User: The target is a non-heme iron oxygenase ferredoxin subunit from Microbacterium, possibly just one domain of it: MQEGIVVASVGDIDEGWAIKVDASVLGTVDDVAVFNDRGEYFALDDSCSHMNGSLSDGYIDAGVVECPNHAGRFCLRDGSVVSEPATEPMATHRVTVEGTEIRVTPNPARIAP
The starting design is an 89-residue minibinder: MVTARDILELLRAARELVRRGEAIVRLRAGEDRGRSYVLFWFMLPDGRAFKIQLWLPSRRPYQAKYGRQRIVVSEADAERILRLYEELR

Computed backbone of the complex, before any changes:
Amino acid sequence: MQEGIVVASVGDIDEGWAIKVDASVLGTVDDVAVFNDRGEYFALDDSCSHMNGSLSDGYIDAGVVECPNHAGRFCLRDGSVVSEPATEPMATHRVTVEGTEIRVTPNPARIAP
Amino acid sequence: MVTARDILELLRAARELVRRGEAIVRLRAGEDRGRSYVLFWFMLPDGRAFKIQLWLPSRRPYQAKYGRQRIVVSEADAERILRLYEELR
Repeated sequence: MQEGIVVASVGDIDEGWAIKVDASVLGTVDDVAVFNDRGEYFALDDSCSHMNGSLSDGYIDAGVVECPNHAGRFCLRDGSVVSEPATEPMATHRVTVEGTEIRVTPNPARIAP
Repeated sequence: MVTARDILELLRAARELVRRGEAIVRLRAGEDRGRSYVLFWFMLPDGRAFKIQLWLPSRRPYQAKYGRQRIVVSEADAERILRLYEELR
């Protein structure tokens, strides 16, 4: 059984970039950003916890994303705060790559009612 | 559609904002699937952000990306982009 929802193919997300997946695709409360950092894929809620900036537009470097709206920095792997002004971690979602498919399994805590 | 001229005009305008302290730039060089690249990330005074990425193949045409658009750029235009990258570094 393959888990998760296909959101992209390998090659659709360049290294150093992200895509924004609409909440309606995943059944989540917020849109989800899917990042490619050095060939690994990660997913966080797209709305930055600090100021609601879009993390899919953020600066990605060495496992960290910087929010474009007042510069909170978050670890891509676990959503933890790396630097102020952010104080609250981001929710993560599980990403798997199966063949050429990039799949997201939404975090159960972020499923929309 | 976006052209190399559009990209250069955008980079030059953003450079001037950075020089005045009105925008922030982050720069990265990296490798993706065997191709070296340089990347600009700008945060503008209005809170918008954008990226420009230039791939640096040794034997293939240079390629630039802005948003979802990819274009082939000439060696001359790639050199102009690279000079802006080095200037901002």
How does it sit?

Advisor: Its strands lie across two neighbouring parts of the target. One is an acidic loop, Asp14 and Glu15, leading into Gly16 and Trp17. The other runs from Asp57 to Asp61, includes Tyr59, and has Glu66 and Pro68 nearby. The structures are models, and every effect on binding comes from a calculation, not an experiment.

User: Start with the binder's arginine 28 to glutamine and lysine 51 to arginine. Arg28 pairs with target Glu15, rests on Tyr59 and hydrogen-bonds to the Ile60 backbone. Lys51 lies on target Trp17 and bonds to the Gly16 and Gly58 backbones. Gain, loss or no change?

Advisor: Essentially no change is predicted, so the starting design stays. Gln28 loses the salt bridge but keeps its other contacts, while Arg51 keeps lysine's and adds the backbone of target Ser56. The loss and gain may offset each other.

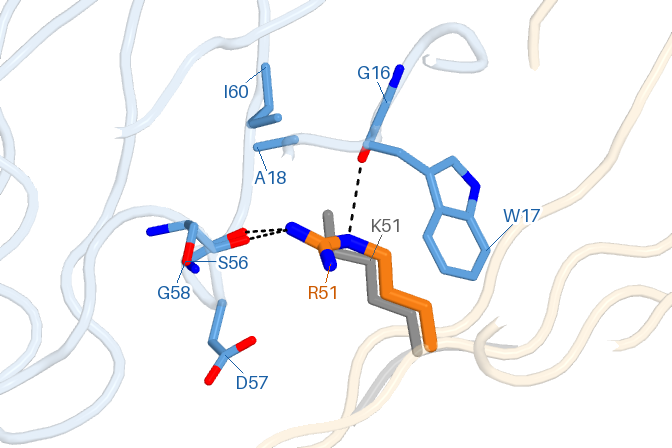
Lysine 51 to arginine near target Gly16, Trp17, Ser56 and Gly58, with the old side chain gray, the new one orange and target residues blue. Each close-up shows one of several predicted models, with close polar atoms joined by dashes; the description keeps to bonds found in a majority of the models.

User: How would you characterise leucine 39 to serine with lysine 51 to tryptophan? Leu39 grazes target Gly16, Trp17 and Tyr59, and Lys51 has those backbone bonds.

Advisor: Unfavourable: predicted binding suffers, and both are dropped. The mutant has no reliable placement. Tryptophan may fit poorly where slender lysine reaches the backbone, or the smaller serine may leave a gap.

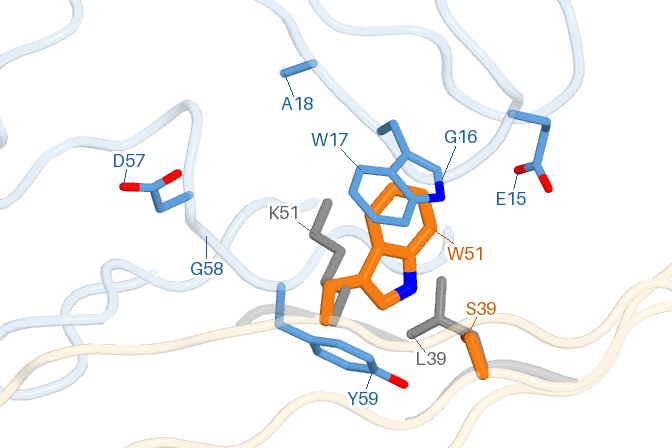
Lysine 51 to tryptophan and leucine 39 to serine, overlaid on the earlier pose near target Trp17 and Tyr59.

User: Any binding penalty from methionine 43 to alanine and alanine 49 to valine? Met43 sits against target Pro68, while Ala49 only brushes Asp57 and Pro68.

Advisor: None; the prediction is a bonus, making this the best design so far. Val49 presses on target Asp57 and Pro68 as Ala43 recedes. Binder Leu39 settles against target Trp17 and Trp41 bonds to the Gly58 backbone, though Lys51 loses its backbone bonds. Moving bulk from 43 to 49 probably lets the sheet sit more snugly.

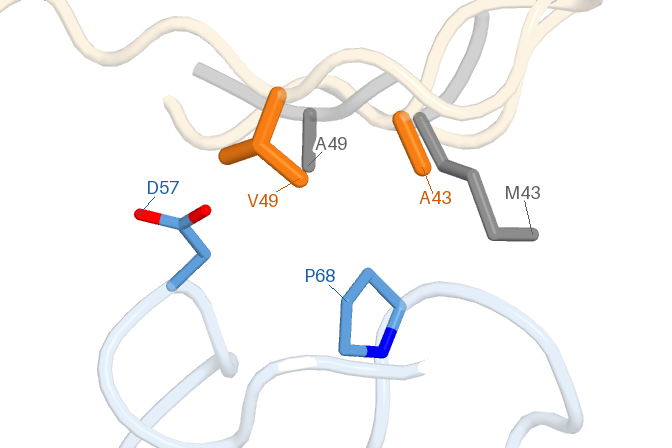
Alanine 49 to valine and methionine 43 to alanine beside target Asp57 and Pro68.

User: Would arginine 26 to histidine and glutamate 31 to serine be worth keeping? Arg26 lies on target Tyr59 and forms a salt bridge with Glu66. Glu31 hardly reaches target Glu15.

Advisor: No, predicted binding declines. His26 still touches target Tyr59 and hydrogen-bonds to Glu66, and Ser31 remains peripheral. Histidine is mostly uncharged, so the missing salt bridge is the likely cost.

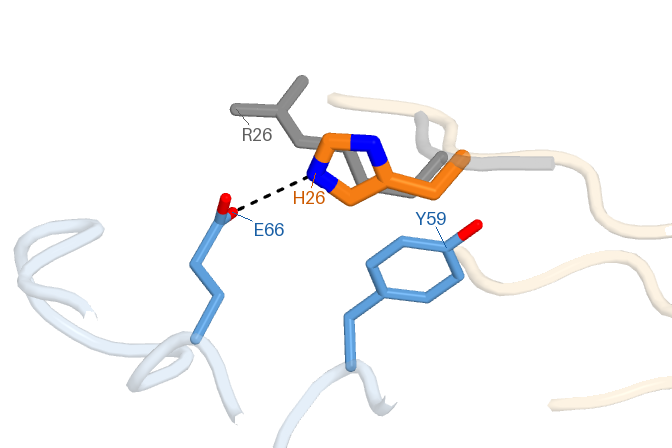
Arginine 26 to histidine beside target Tyr59 and Glu66.

User: Gain, loss or no change from glutamine 53 to methionine and tryptophan 55 to tyrosine? Gln53 touches and hydrogen-bonds to target Trp17, and Trp55 leans on Asp14.

Advisor: No real change in predicted binding, so neither is adopted. Met53 touches target Trp17 without the hydrogen bond, and Tyr55 scarcely meets Asp14. Either those contacts contribute little, or methionine's nonpolar surface compensates.

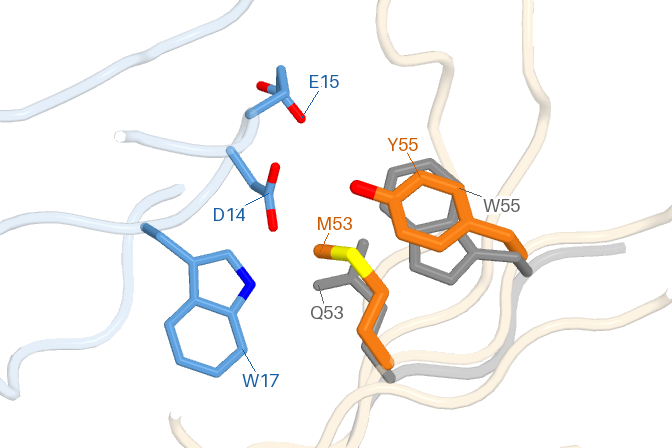
Glutamine 53 to methionine and tryptophan 55 to tyrosine near target Asp14, Glu15 and Trp17.

User: Characterise arginine 33 to asparagine with tryptophan 41 to serine. Arg33, in a loop, pairs with target Asp14. Trp41 covers target Gly58, Tyr59 and Pro68 and bonds to the Asp57 and Gly58 backbones.

Advisor: Very unfavourable: predicted binding falls steeply, with no dependable pose, and the mutant is discarded. A salt bridge and a broad aromatic surface go together, and either loss could be responsible.

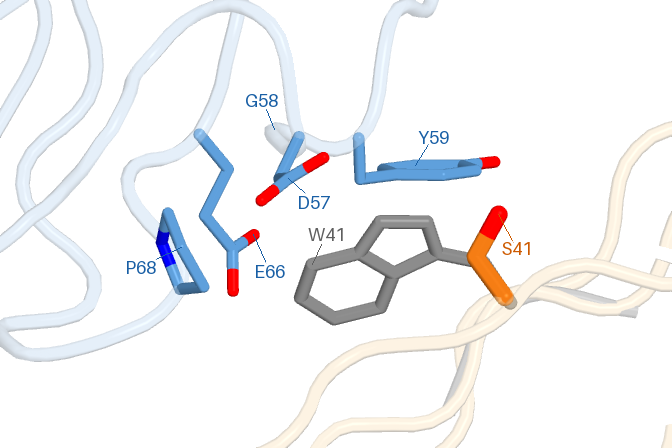
Tryptophan 41 to serine, overlaid on the earlier pose near target Gly58, Tyr59 and Pro68.

User: Any penalty from arginine 26 to lysine and aspartate 32 to glutamate? Arg26 meets target Tyr59 and Glu66. Asp32 touches target Glu15, bonds to its backbone and sits near the like-charged Asp14.

Advisor: Yes, a heavy predicted penalty, so both are left behind. The mutant cannot be placed with confidence, although both charges are preserved. Perhaps arginine's flat head group matters against target Tyr59, or the longer glutamate crowds the acidic loop.

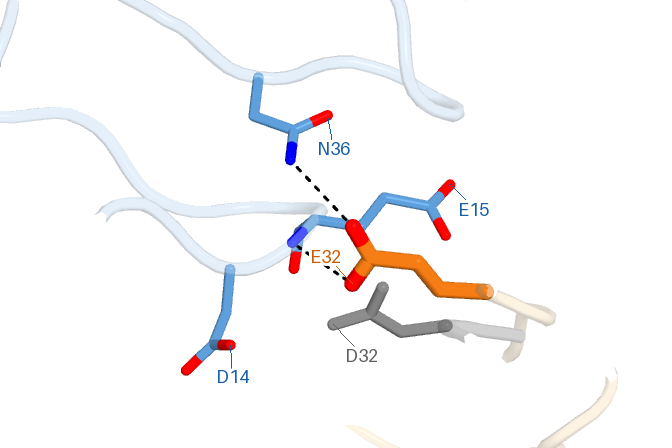
Aspartate 32 to glutamate near target Asp14, Glu15 and Asn36.

User: Are arginine 33 to glutamate and lysine 65 to glutamine worth keeping? Both old residues pair with target Asp14, and Lys65, on the fourth strand, also lies along Trp17.

Advisor: No, predicted binding declines sharply and the pose is uncertain. Reversing one positive charge and removing another probably makes this patch a poor partner for target Asp14.

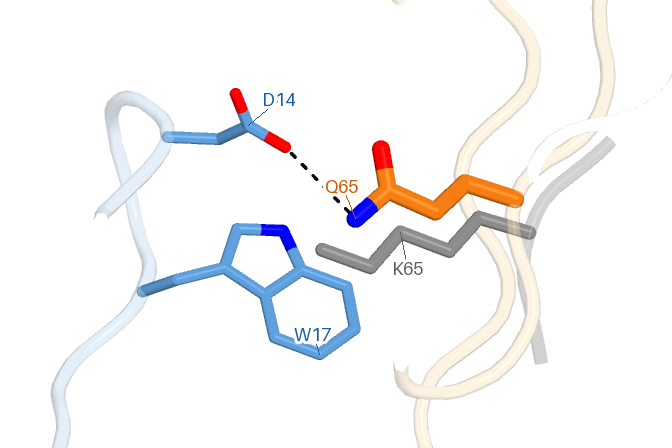
Lysine 65 to glutamine beside target Asp14 and Trp17.

User: Gain, loss or no change from arginine 33 to phenylalanine and alanine 43 to isoleucine? Arg33 has its bridge to target Asp14, and Ala43 just skims Pro68.

Advisor: A large predicted loss, with no trustworthy pose, so neither stays. Phenylalanine cannot pair with an acid, and isoleucine may crowd the space beside binder Val49.

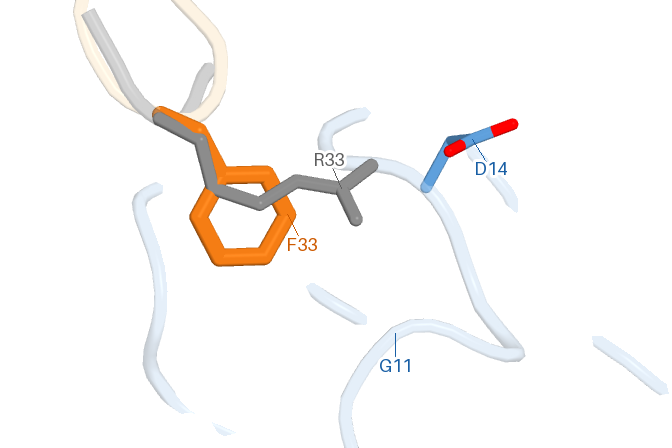
Arginine 33 to phenylalanine near target Gly11 and Asp14.

User: Characterise arginine 26 to glutamate with glutamate 31 to glutamine. Arg26 contacts target Tyr59 and Glu66, while Glu31 is at the fringe of Glu15.

Advisor: Strongly unfavourable in the prediction, and not carried forward. No clear pose emerges. Putting an acid opposite target Glu66 would turn attraction into repulsion, which seems the likelier cause.

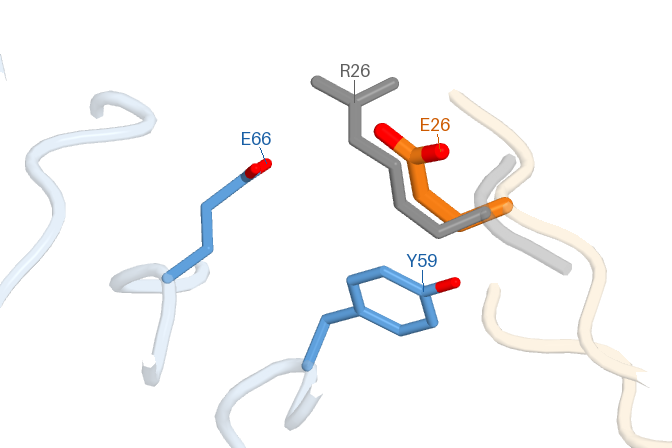
Arginine 26 to glutamate beside target Tyr59 and Glu66.

User: Any penalty from arginine 33 to glycine, alanine 43 to leucine, lysine 65 to proline and arginine 70 to phenylalanine? Ala43 skims target Pro68, the other three pair with Asp14, and Lys65 also touches Trp17.

Advisor: Yes, a severe predicted penalty, with no settled placement, so all are dropped. Target Asp14 loses its positive partners, and proline may also disrupt the binder's strand. The causes cannot be separated.

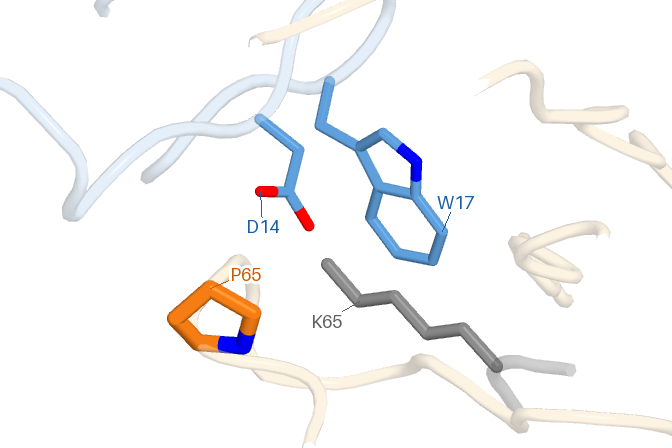
Lysine 65 to proline, overlaid on the earlier pose near target Asp14 and Trp17.

User: Are leucine 10 to arginine and arginine 70 to lysine worth keeping? Leu10, in the first helix, has no lasting target contact. Arg70, on the fifth strand, pairs with target Asp14.

Advisor: Yes, predicted binding improves, and this becomes the best design so far. Lys70 keeps the salt bridge, Arg10 stays off the interface, and binder Lys51 regains its bond to the target's Gly16 backbone. A slightly better fit or the added positive charge near an acidic target might explain it.

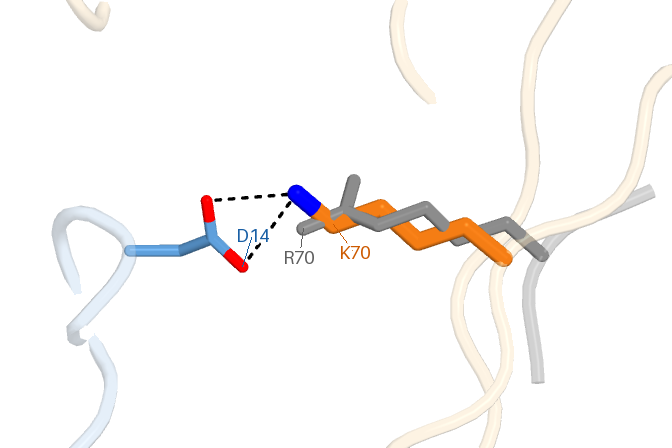
Arginine 70 to lysine beside target Asp14.

User: Now take arginine 26 to tryptophan, glutamate 31 to glutamine, tyrosine 37 to alanine and valine 49 to phenylalanine. Arg26 meets target Tyr59 and Glu66, Glu31 grazes Glu15, Tyr37 touches and hydrogen-bonds to Glu15, and Val49 fits against Asp57 and Pro68. Gain, loss or no change?

Advisor: A large predicted loss, so none is kept. The pose is unreliable. Lost polar contacts to target Glu66 and Glu15 are plausible causes, as is overfilling valine's space.

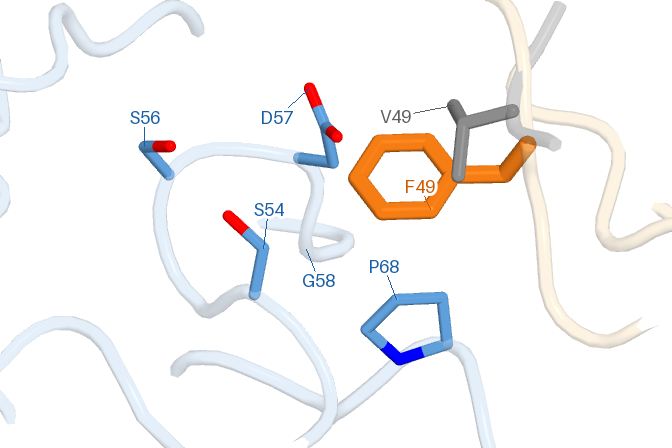
Valine 49 to phenylalanine, overlaid on the earlier pose near target Asp57 and Pro68.

User: Characterise arginine 28 to histidine, aspartate 32 to tryptophan, arginine 33 to leucine and valine 49 to isoleucine. Arg28 now pairs with target Glu15 and Asp37 besides contacting Tyr59 and Ile60. Asp32 bonds to the target's Glu15 backbone, Arg33 pairs with Asp14, and Val49 meets Asp57 and Pro68.

Advisor: Very unfavourable: predicted binding suffers badly, and the set is discarded. His28 only hydrogen-bonds to target Tyr59, Leu33 loses touch, and binder Trp55 leaves target Asp14. Trp32 spreads over target Glu15, Arg38 and Gly39, Ile49 sits much as valine does, and binder Gln53 bonds to the target's Glu15 backbone. These contacts apparently cannot offset what the arginines provide.

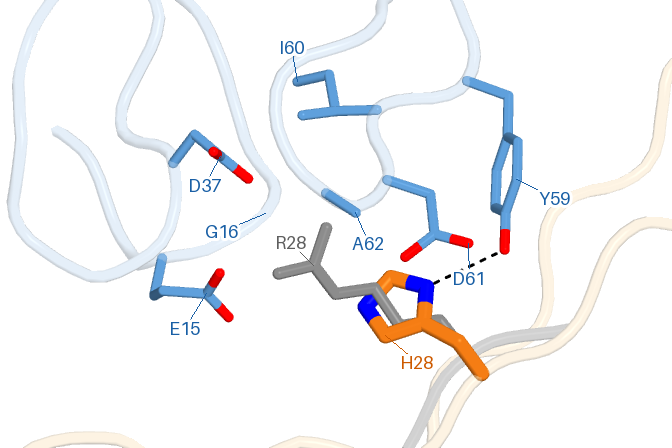
Arginine 28 to histidine near target Glu15, Asp37, Tyr59 and Ile60.

User: Any penalty from arginine 28 to histidine with lysine 65 to phenylalanine? Arg28 has those same contacts, and Lys65 spans target Asp14 and Trp17.

Advisor: Yes, a large predicted penalty and no credible pose, so neither stays. Both changes remove salt bridges. Since glutamine at 28 is tolerated alongside Arg51, losing the charge at 65, or histidine's shape, may matter more than the charge at 28.

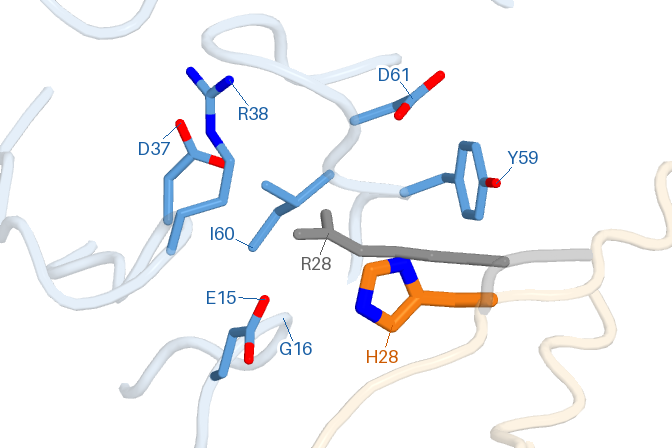
Arginine 28 to histidine near target Glu15, Asp37, Tyr59 and Asp61.

User: Are valine 2 to isoleucine and leucine 27 to valine worth keeping? Val2 makes no steady target contact, and Leu27 has a backbone hydrogen bond with target Tyr59.

Advisor: Yes, predicted binding improves, giving a new best design so far. Ile2 remains off the interface and Val27 only brushes target Tyr59. However, binder Arg28 switches from target Glu15 and Asp37 to Asp61, and Gln53 bonds to the target's Glu15 backbone. Valine suits strands and may subtly reposition this one.

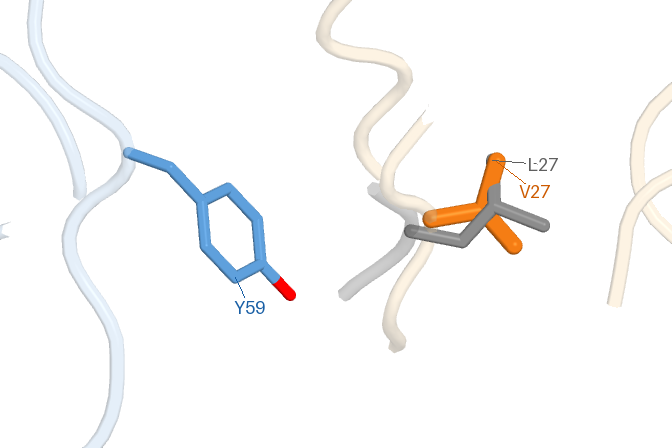
Leucine 27 to valine beside target Tyr59.

User: Gain, loss or no change from glutamate 31 to arginine and lysine 65 to methionine? Glu31 grazes target Glu15, while Lys65 lies along Asp14 and Trp17 and pairs with Asp14.

Advisor: A large predicted loss, so both are dropped. Met65 still touches both target residues but forms no salt bridge, Arg31 stays marginal, and binder Gln53 loses its bond to the target's Glu15 backbone. This suggests that position 65 needs charge as well as shape, though Arg31 could contribute to the loss.

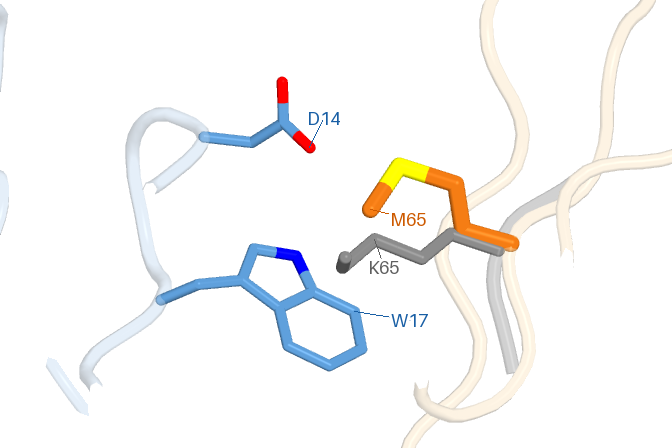
Lysine 65 to methionine beside target Asp14 and Trp17.

User: Characterise aspartate 6 to glutamate, valine 25 to alanine, alanine 29 to proline and leucine 84 to isoleucine. Positions 6 and 84 are in helices, 25 and 29 in the first strand, and none steadily touches the target.

Advisor: Favourable: predicted binding improves, and this is now the best design so far. The new residues also stay clear of the target, while binder Leu39 comes to rest on target Tyr59. The effect is presumably indirect, and the contacts do not single out a change.

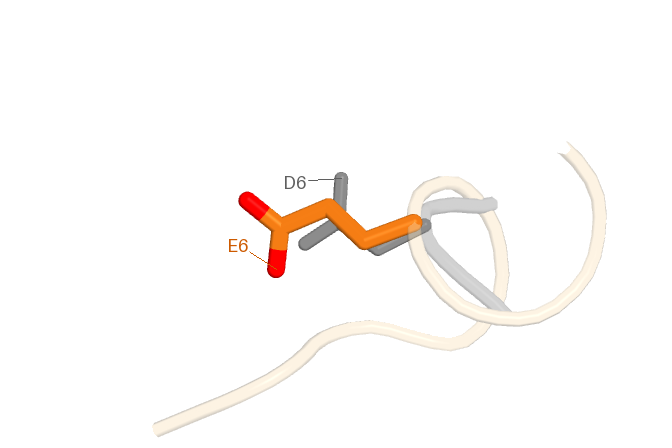
Aspartate 6 to glutamate, with no target residue close enough to show.

User: Any penalty from valine 27 to alanine, arginine 28 to valine, glutamate 31 to glutamine and lysine 65 to leucine? Val27 brushes target Tyr59, Arg28 engages Tyr59, Ile60 and Asp61, Glu31 grazes Glu15, and Lys65 meets Asp14 and Trp17.

Advisor: Yes, a steep predicted penalty, and none is adopted. The placement is doubtful. Valine and leucine probably cannot replace the polar contacts of Arg28 and Lys65.

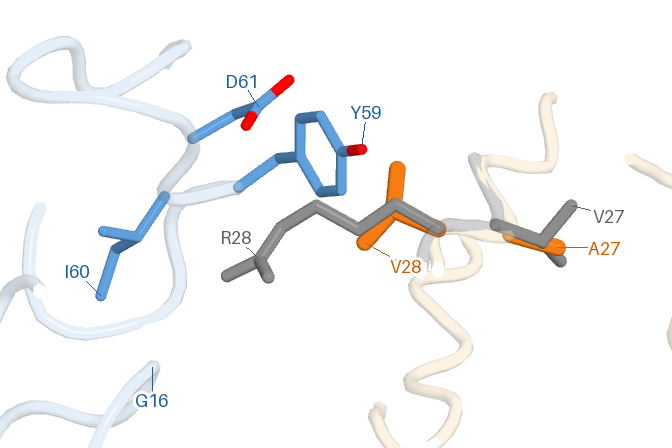
Arginine 28 to valine and valine 27 to alanine, overlaid on the earlier pose near target Tyr59, Ile60 and Asp61.

User: Which design comes out best overall?

Advisor: The one carrying Ile2, Glu6, Arg10, Ala25, Val27, Pro29, Ala43, Val49, Lys70 and Ile84. Its modelled interface is confident, and it is predicted to bind far better than the start: MITAREILERLRAARELVRRGEAIARVRPGEDRGRSYVLFWFALPDGRVFKIQLWLPSRRPYQAKYGRQKIVVSEADAERILRIYEELR

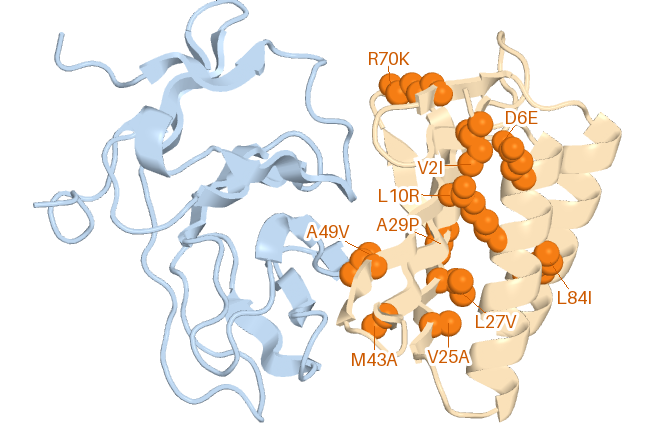
The final complex, with the target pale blue, the binder pale orange and side chains that differ from the start as orange spheres.

User: So what does this target want from a binder?

Advisor: The predictions favour positive side chains facing its acids: binder Lys65 and Lys70 at target Asp14, and Arg26 at target Glu66. Position 28 seems to suit a long polar residue that reaches the target's Ile60 backbone, with arginine also pairing with Asp61. Binder Arg33 is worth retaining too: every mutant replacing it does far worse in the predictions, although it is not among the final design's main contacts.

They also favour close packing around the target's rings. Binder Trp41 and Leu39 cover target Tyr59, while Trp41 and Val49 meet Pro68, with a small Ala43 alongside. Binder Lys51 and Gln53 lie on target Trp17, and Tyr37 hydrogen-bonds to target Glu15. Positions 53 and 55 appear more tolerant, and changes away from the interface can help.

The predictions argue against removing or reversing the charges at 26, 33 and 65, shrinking Trp41, or adding bulk at 43, 49 or 51 beyond what the better designs carry, though arginine at 51 is tolerated. Because every mutant combines changes, these preferences for individual positions remain inferences.